The target is an acylphosphatase: MTGPFAHNSVCKISLSSNFLSTLKMSSGSSSTSAKTVNVRVKGVVQGVFYRKWTAENAQQLGLKGWVRNRRDGTVEAVISGDPKSVDDMLQRCKRGPPAAVVTGVDINPTQEAVGQTFDLKPTQ

The starting binder is a nanobody (VHH): QVQLQESGGGLVQAGGSLRLSCAASGSSGIFSAMGWYRQAPGKQREFVAISNNGRTYYAGSVKGRFTISRDNAKNTVYLQMNSLEPEDTAVYYCNVADDDRAYWGQGTQVTVSA

Predicted structure:
């Protein structure tokens, strides 16, 4: 095999198609655009430090967005950033701060624009 | 600034009872949530019970045996533990919270001998 780094198509080669594949593998190592989700947390989730806990954890993970209490008793957030960090935050939200009793987390993709920070918003 | 003092732990025989207390000092106002967690050696800290705005929740393993209550005038939460089993052996931690604040206590040891 000539070269695990070579190859392809037309003889010959696209010379170094494999090099291009290698470059694609190198450049495909990564950076994806930000993931943005809307999250609705259900349970005993208000009055338990949930909003501030969310902001602290989001900031630790480098995430942007916002969190607010909703008048129906849920907590709503928009969380945006690196997809692995967003997924980590979503797992954290399923537990919440110590005083929370989370009974459900609804997660929906969104294209909502977010700012440069993670904000605490007033109840609506 | 806020300090939590747990008390009431100790050694008890299986089938016995203990009452834990956790008093919050150094702060104004009532916490909307007050509750108990526990951590046995080699295990992760787990939820035991919480009182939040008049509603109570219990872990399934303690429901029917443990009762949480609170005295808002003393800013204190209690855990009455009846029918104790060796599996209840753990350090019990108080946690209090509202929308803006959350604090942990230092923990009190509960040991249930067979």
């Amino acid at each position: 095999m000539t070269g695990p780094f070579a190859h392809n198509s037309v003889c010959k080669i696209s010379l170094s198609s494999n090099f291009l594949s290698t470059l694609k593998m190198s450049s495909g190592s990564s950076s994806t655009s930000a993931k943005t989700v809307n999250v609705r947390v259900k349970g005993v989730v208000q009055g338990v430090f949930y909003r501030k806990w969310t902001a602290e954890n989001a900031q630790q993970l480098g995430l942007k967005g916002w969190v607010r209490n909703r008048r129906d008793g849920t907590v709503e957030a928009v969380i945006s950033g690196d997809p692995k960090s967003v997924d980590d935050m979503l797992q954290r939200c399923k537990r919440g701060p110590p005083a929370a009793v989370v009974t459900g987390v609804d997660i929906n993709p969104t294209q909502e624009a977010v700012g440069q920070t993670f904000d605490l918003k007033p109840t609506q | 600034q806020v300090q939590l003092q747990e008390s009431g732990g100790g050694l008890v025989q299986a089938g016995g009872s203990l009452r834990l207390s956790c008093a919050a000092s150094g702060s104004s106002g009532i916490f909307s949530a007050m509750g108990w967690y526990r951590q046995a050696p080699g295990k992760q800290r787990e939820f035991v019970a919480i009182s939040n705005n008049g509603r109570t929740y219990y872990a399934g393993s303690v429901k029917g045996r443990f009762t949480i209550s609170r005295d808002n005038a003393k800013n204190t939460v209690y855990l009455q533990m009846n029918s104790l089993e060796p599996e209840d052996t753990a350090v019990y931690y108080c946690n209090v919270a509202d929308d803006d604040r959350a604090y942990w206590g230092q923990g009190t040891q509960v040991t249930v001998s067979a």

The site consists of target loop residues V44, Q46, G47, V48, F49, P98, A99 and V101, helix residues R51 and K52, and strand residue N69. All three binder CDRs reach it, as do framework residues Y37 and W104. Numbering runs sequentially along each chain, without an antibody scheme.

Every structure and binding effect here is computed, not measured. Each step changes the binder and compares it with the reference, the best design up to that point.

## Step 1

Q: What does D99→Q + R101→K do in CDR3?

A: It is predicted to diminish binding sharply. Binder D99 hydrogen-bonds to the backbone of target G47, whereas glutamine only grazes that area. Binder D100 also loses its packing on target K52. Both arginine and lysine at 101 merely brush target F49, so the visible losses lie at binder positions 99 and 100. The reference stays.

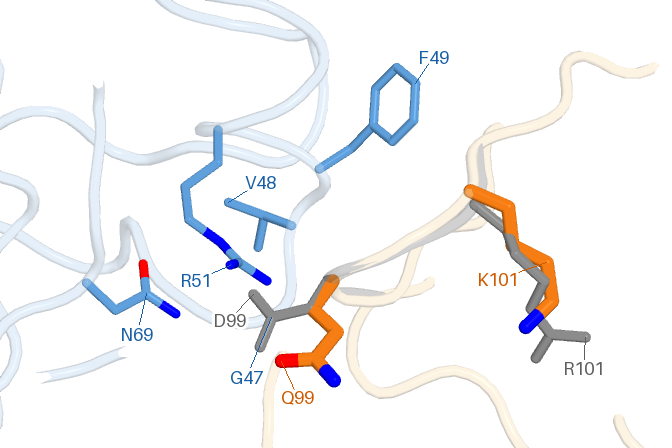
D99→Q + R101→K near target G47, F49 and R51, with old side chains gray, new ones orange and target residues blue. The close-ups each come from a single predicted structure, whose polar contacts are dashed; a bond that most other predictions lack is treated as absent in the text.

## Step 2

Q: How does S32→A + D99→E fare?

A: It is predicted to be harmless, with no clear gain, and is not kept. In CDR1, alanine gives up serine's hydrogen bond and packing with target G47. The longer acid at 99 keeps its own G47 bond, packs there, and adds a salt bridge to target R51 and a hydrogen bond to target N69. Loss and gain may cancel.

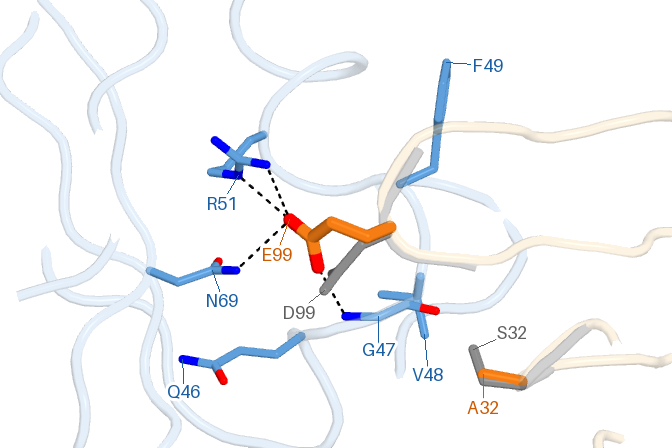
S32→A + D99→E beside target G47, R51 and N69.

## Step 3

Q: What follows from I50→E + N52→F + D99→T?

A: The variant underperforms badly in silico, with no reliable pose, and is dropped. In the reference's CDR2, I50 packs on target A99, while N52 packs on target V44 and bonds to the backbone of target Q46. A charge and a bulky ring may fit poorly there, but shortening the reach of binder position 99 could also matter.

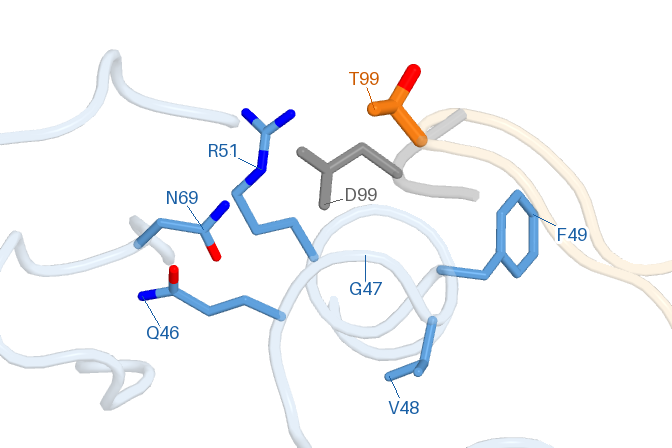
D99→T laid onto the reference pose, near target G47, R51 and N69.

## Step 4

Q: What is the effect of A33→I + N52→L + D99→Q?

A: It is predicted to destabilize the complex severely, and the model cannot place the binder with confidence. Binder A33 sits just off target G47, V48 and A99, where isoleucine might crowd. Leucine cannot make the side-chain hydrogen bonds of binder N52, and glutamine removes the charge at 99. No single cause can be identified, and the reference stands.

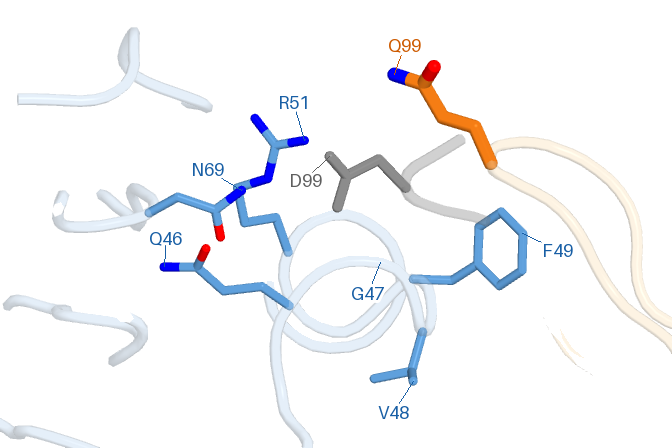
D99→Q beside target Q46, G47 and R51.

## Step 5

Q: How does S32→P + D100→Y compare?

A: It is predicted to be very harmful and is discarded. Proline loses the bond from binder position 32 to target G47. Tyrosine trades packing on target K52 for a hydrogen bond to target R51. Binder D99 gains a salt bridge to R51 and binder W104 packs on target F5, but these additions apparently do not cover the losses.

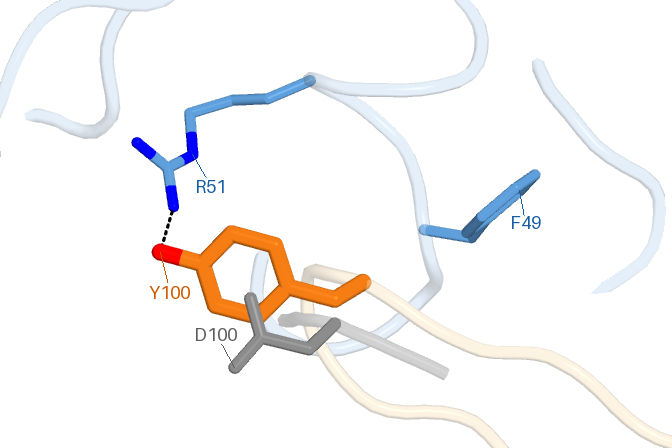
D100→Y near target F49 and R51.

## Step 6

Q: What happens with A97→P + D100→Y?

A: Binding is predicted to diminish greatly, and no dependable pose emerges. Binder A97 packs on target V48, and its neighbor D98 pairs backbones with target F49. Proline could distort that stretch, while tyrosine removes an acid beside target K52. Neither change is kept.

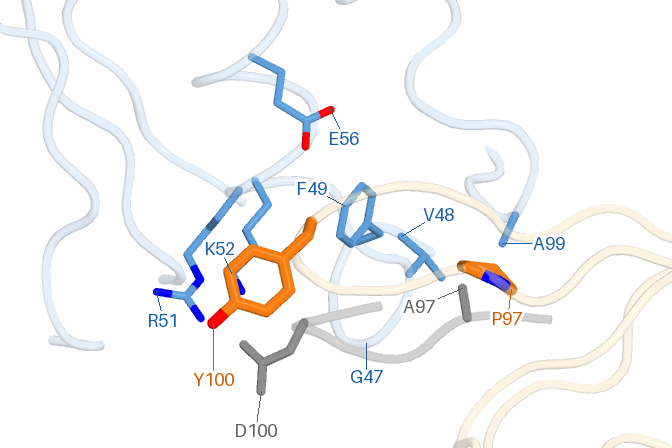
A97→P + D100→Y laid onto the reference pose, near target V48, F49 and K52.

## Step 7

Q: Where does Y57→F + N95→M + D98→M lead?

A: It underperforms in silico, so the reference holds. Phenylalanine at 57 still packs on target V44, and methionine at 95 gains packing on target A99. However, binder position 98 loses its backbone bond to target F49, plausibly because the new side chain alters the loop's shape. Binder Y37 also slides from target P98 to A99, and binder I50 from target A99 to V44.

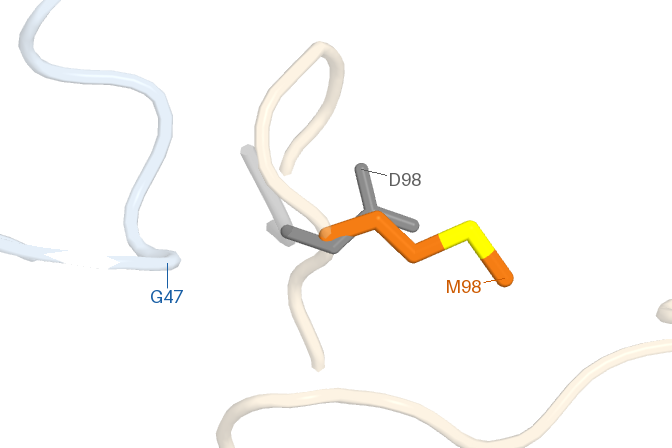
D98→M next to target G47.

## Step 8

Q: What comes of S32→N + D99→E?

A: The pair is predicted to boost binding and becomes the reference. Asparagine preserves serine's hydrogen bond and packing with target G47, while glutamate again engages target G47, R51 and N69. This variant differs from step 2 only at binder position 32, so asparagine outperforms alanine in silico, probably by retaining the G47 contact.

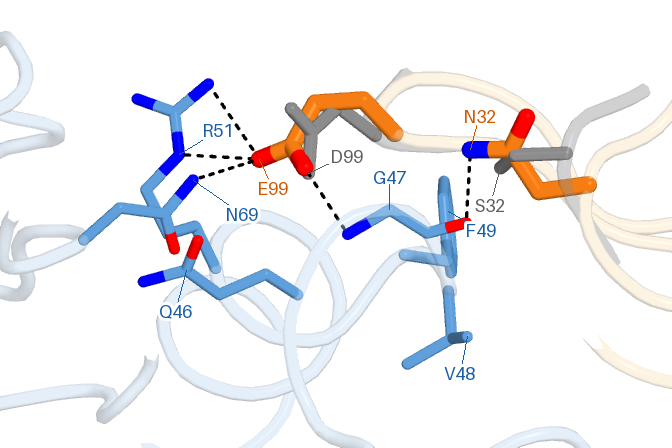
S32→N + D99→E beside target G47, R51 and N69.

## Step 9

Q: How does the complex respond to Y57→R + E99→T + R101→T?

A: It is predicted to be strongly destabilized, and the changes are dropped. The binder shifts, with arginine at 57 leaving target V101 to bond to the backbones of target P98 and A100. Threonine at 99 keeps a bond to target N69 and packs on target T123, but loses G47 and R51. Threonine at 101 makes no lasting contact. Binder N32 and Y37 lose their hydrogen bonds too, suggesting that the new contacts replace the old ones poorly.

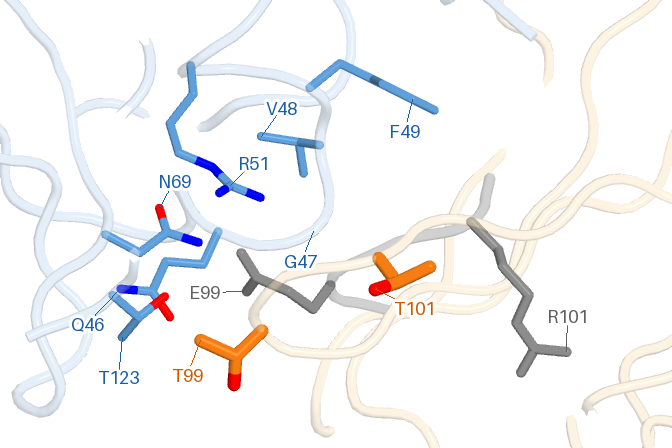
E99→T + R101→T near target G47, R51, N69 and T123.

## Step 10

Q: What does I50→K + D100→N do?

A: It is predicted to be harmless but no better, and the reference stays. Lysine exchanges packing on target A99 for packing on target V101 and bonds to the backbones of target P98 and A100, while binder A33 takes up the A99 contact. Asparagine loses the salt bridge that binder D100 makes with target K52 in this reference, yet still packs there and adds a backbone bond. That bridge may be dispensable, or the lysine may compensate.

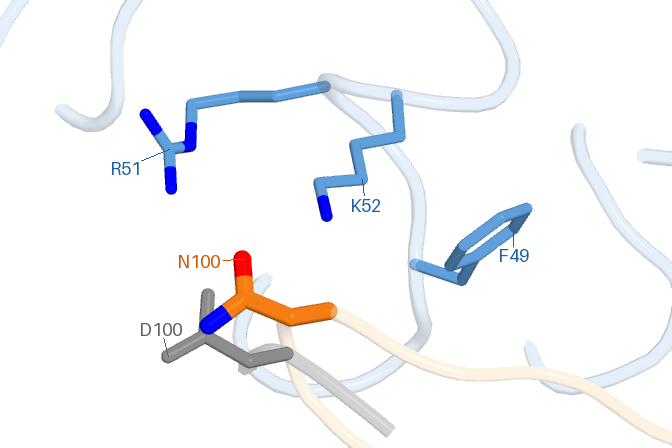
D100→N beside target F49, R51 and K52.

## Step 11

Q: How does E99→D + D100→Y perform?

A: It underperforms by a wide margin in silico and is set aside. Aspartate at 99 keeps the polar links to target G47, R51 and N69 but no longer packs on G47. Tyrosine only skims target K52, losing both packing and salt bridge, and binder N32 loses its G47 bond. The ring seems a poor substitute for a compact polar side chain.

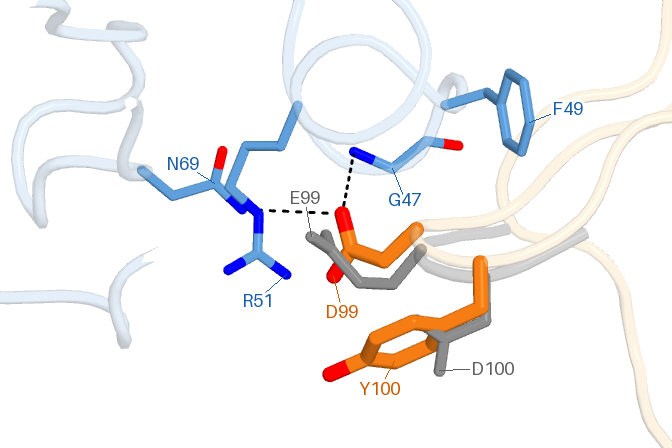
E99→D + D100→Y near target G47, F49, R51 and N69.

## Step 12

Q: What is the result of E99→D + R101→G?

A: It is predicted to diminish binding steeply and is not kept. The shorter acid holds only its salt bridge to target R51. Binder N52 gains a bond to target Q46, but binder N32 loses its bond to target G47, and binder N95 and D100 stop packing on target P98 and K52, respectively. Position 101 hardly meets the target either way, so glycine may act by loosening CDR3.

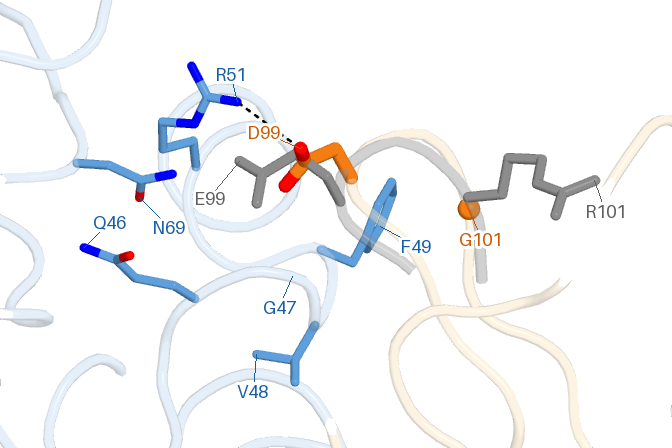
E99→D + R101→G near target G47, F49, R51 and N69.

## Step 13

Q: What about A33→D + D100→E + R101→K?

A: The combination is predicted to be very harmful, leaving no trustworthy pose, and the reference stands. The two CDR3 changes preserve charge, though glutamate lengthens the side chain facing target K52. Aspartate at 33 puts a charge near nonpolar target V48 and A99, a plausible but untested cause.

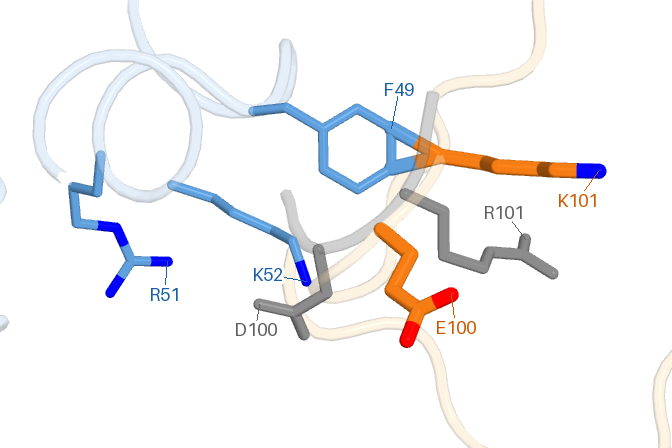
D100→E + R101→K beside target F49, R51 and K52.

## Step 14

Q: How does N32→P + D98→S + D100→Y turn out?

A: It is predicted to destabilize the complex greatly and is discarded. The binder's position becomes uncertain, so the new contacts are unknown. The replaced residues hold target G47, F49 and K52, respectively, and disturbing all three may leave too little to anchor this side of the site.

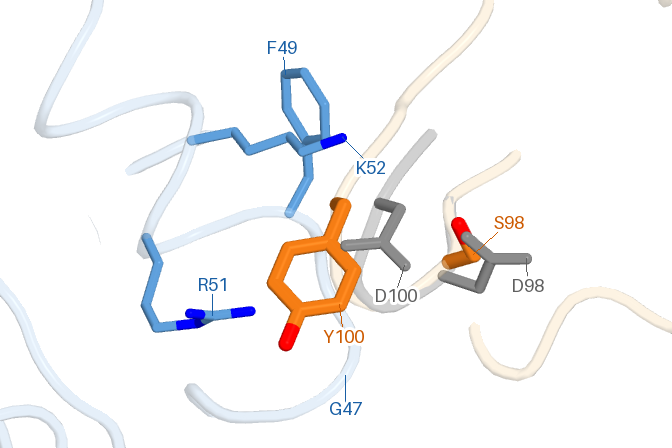
D98→S + D100→Y laid onto the reference pose, near target G47, F49 and K52.

## Step 15

Q: What do the aromatic changes N95→F + D98→W bring?

A: They underperform heavily in silico, yield no convincing pose, and are dropped. In the reference, binder N95 packs on target P98 and binder D98 bonds to the backbone of target F49. Large rings may not fit at such close quarters, though either could be responsible.

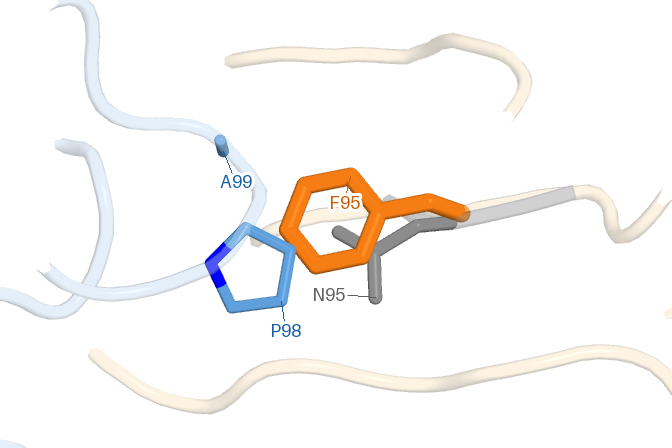
N95→F laid onto the reference pose, beside target P98 and A99.

## Step 16

Q: What is the outcome of N95→L + R101→F + A102→L?

A: It is predicted to stabilize the complex and becomes the reference. The pose shifts, and leucine at 95 extends its packing from target P98 to A99, while leucine at 102 adds target P98 to its F49 contact. Phenylalanine at 101, like arginine, only brushes target F49. Fuller coverage of this nonpolar patch is a likely explanation, though no change is tested alone.

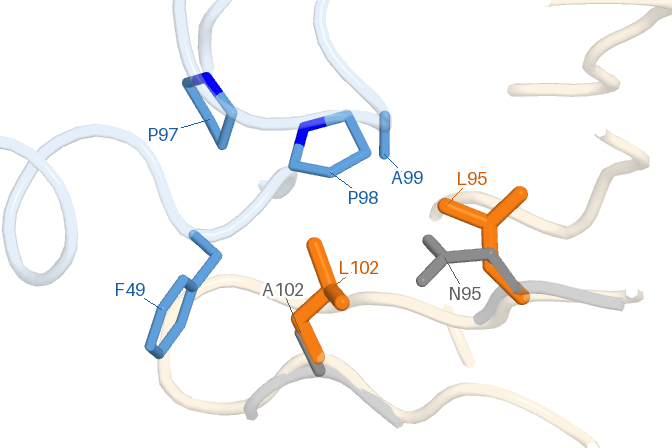
N95→L + A102→L against target F49, P98 and A99.

## Step 17

Q: How does N52→V + L102→M fare?

A: It is predicted to be helpful, and both changes enter the reference. The pose shifts again, but binder position 52 still packs on target V44, and 102 on target F49 and P98. Compact valine and flexible methionine may fit these nonpolar partners more snugly, but the contacts alone do not explain the gain.

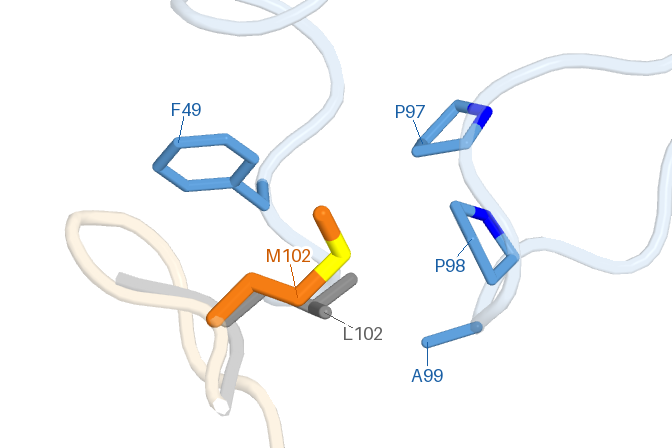
L102→M beside target F49, P98 and A99.

## Step 18

Q: What follows from Y57→D + D98→N + E99→Q?

A: Binding is predicted to diminish drastically, with no well-defined pose, so the reference stays. Aspartate replaces a ring that packs on target V44 and V101. The two amides remove CDR3 charges, including the one paired with target R51. Lost packing and lost charge could both contribute.

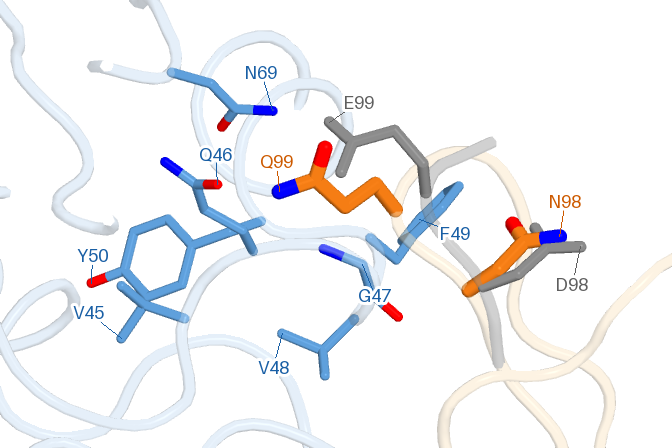
D98→N + E99→Q laid onto the reference pose, near target G47, F49 and N69.

## Step 19

Q: What does E99→D + D100→Y + M102→A do?

A: It is predicted to be highly harmful and is not kept. Aspartate at 99 retains packing on target G47 and the salt bridge to target R51, but loses its hydrogen bonds to target G47 and N69. Tyrosine gives up the hold on target K52, and alanine reaches target F49 but not P98. Polar and nonpolar contacts thin out together.

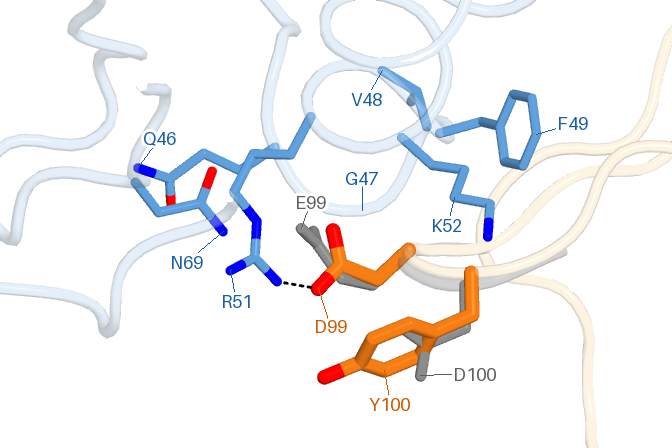
E99→D + D100→Y near target G47, R51, K52 and N69.

## What the predictions favor

The best design overall comes from step 17. It carries S32→N + N52→V + N95→L + D99→E + R101→F + A102→M, has a confidently modelled interface, and far outperforms the start in silico.

Its sequence is: QVQLQESGGGLVQAGGSLRLSCAASGSSGIFNAMGWYRQAPGKQREFVAISVNGRTYYAGSVKGRFTISRDNAKNTVYLQMNSLEPEDTAVYYCLVADEDFMYWGQGTQVTVSA

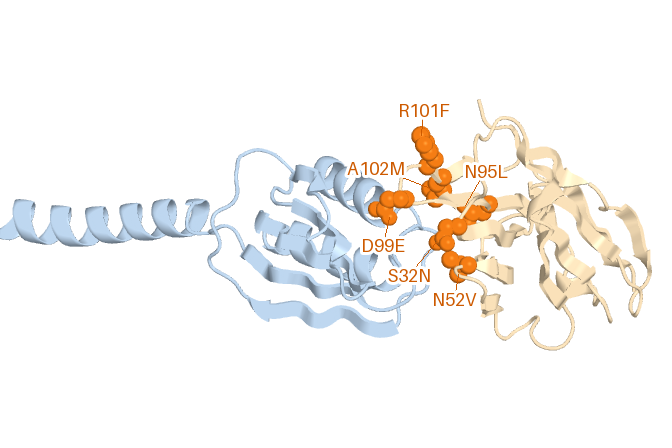
The final complex, with the target pale blue, the binder pale orange and side chains that differ from the start as orange spheres.

On the polar side of the site, the predictions favor a small hydrogen-bonding residue at binder position 32, such as asparagine, facing target G47. Glutamate at binder position 99 reaches target G47, R51 and N69 together. Binder D98 pairs backbones with target F49, and position 100 suits a compact polar residue, aspartate or perhaps asparagine, against target K52.

On the nonpolar side, they favor medium-sized hydrophobic residues, with binder L95 and M102 covering target P98, A99 and F49. Binder V52 and Y57 pack on target V44, with Y57 also reaching V101. Binder A97 rests on target V48, and binder I50 on target A99, although lysine at 50 appears tolerable. Framework Y37 and W104, never varied, hold target P98.

The predictions argue against replacing binder D98, or introducing tyrosine at 100, proline at 32 or 97, neutral residues at 99, larger residues at 33, or bulky ones at 52. Each of these appears only in combination with other changes, so these warnings are inferences. Overall, the models favor preserving the hydrogen bonds along target G47 to F49 while filling in the packing around target P98.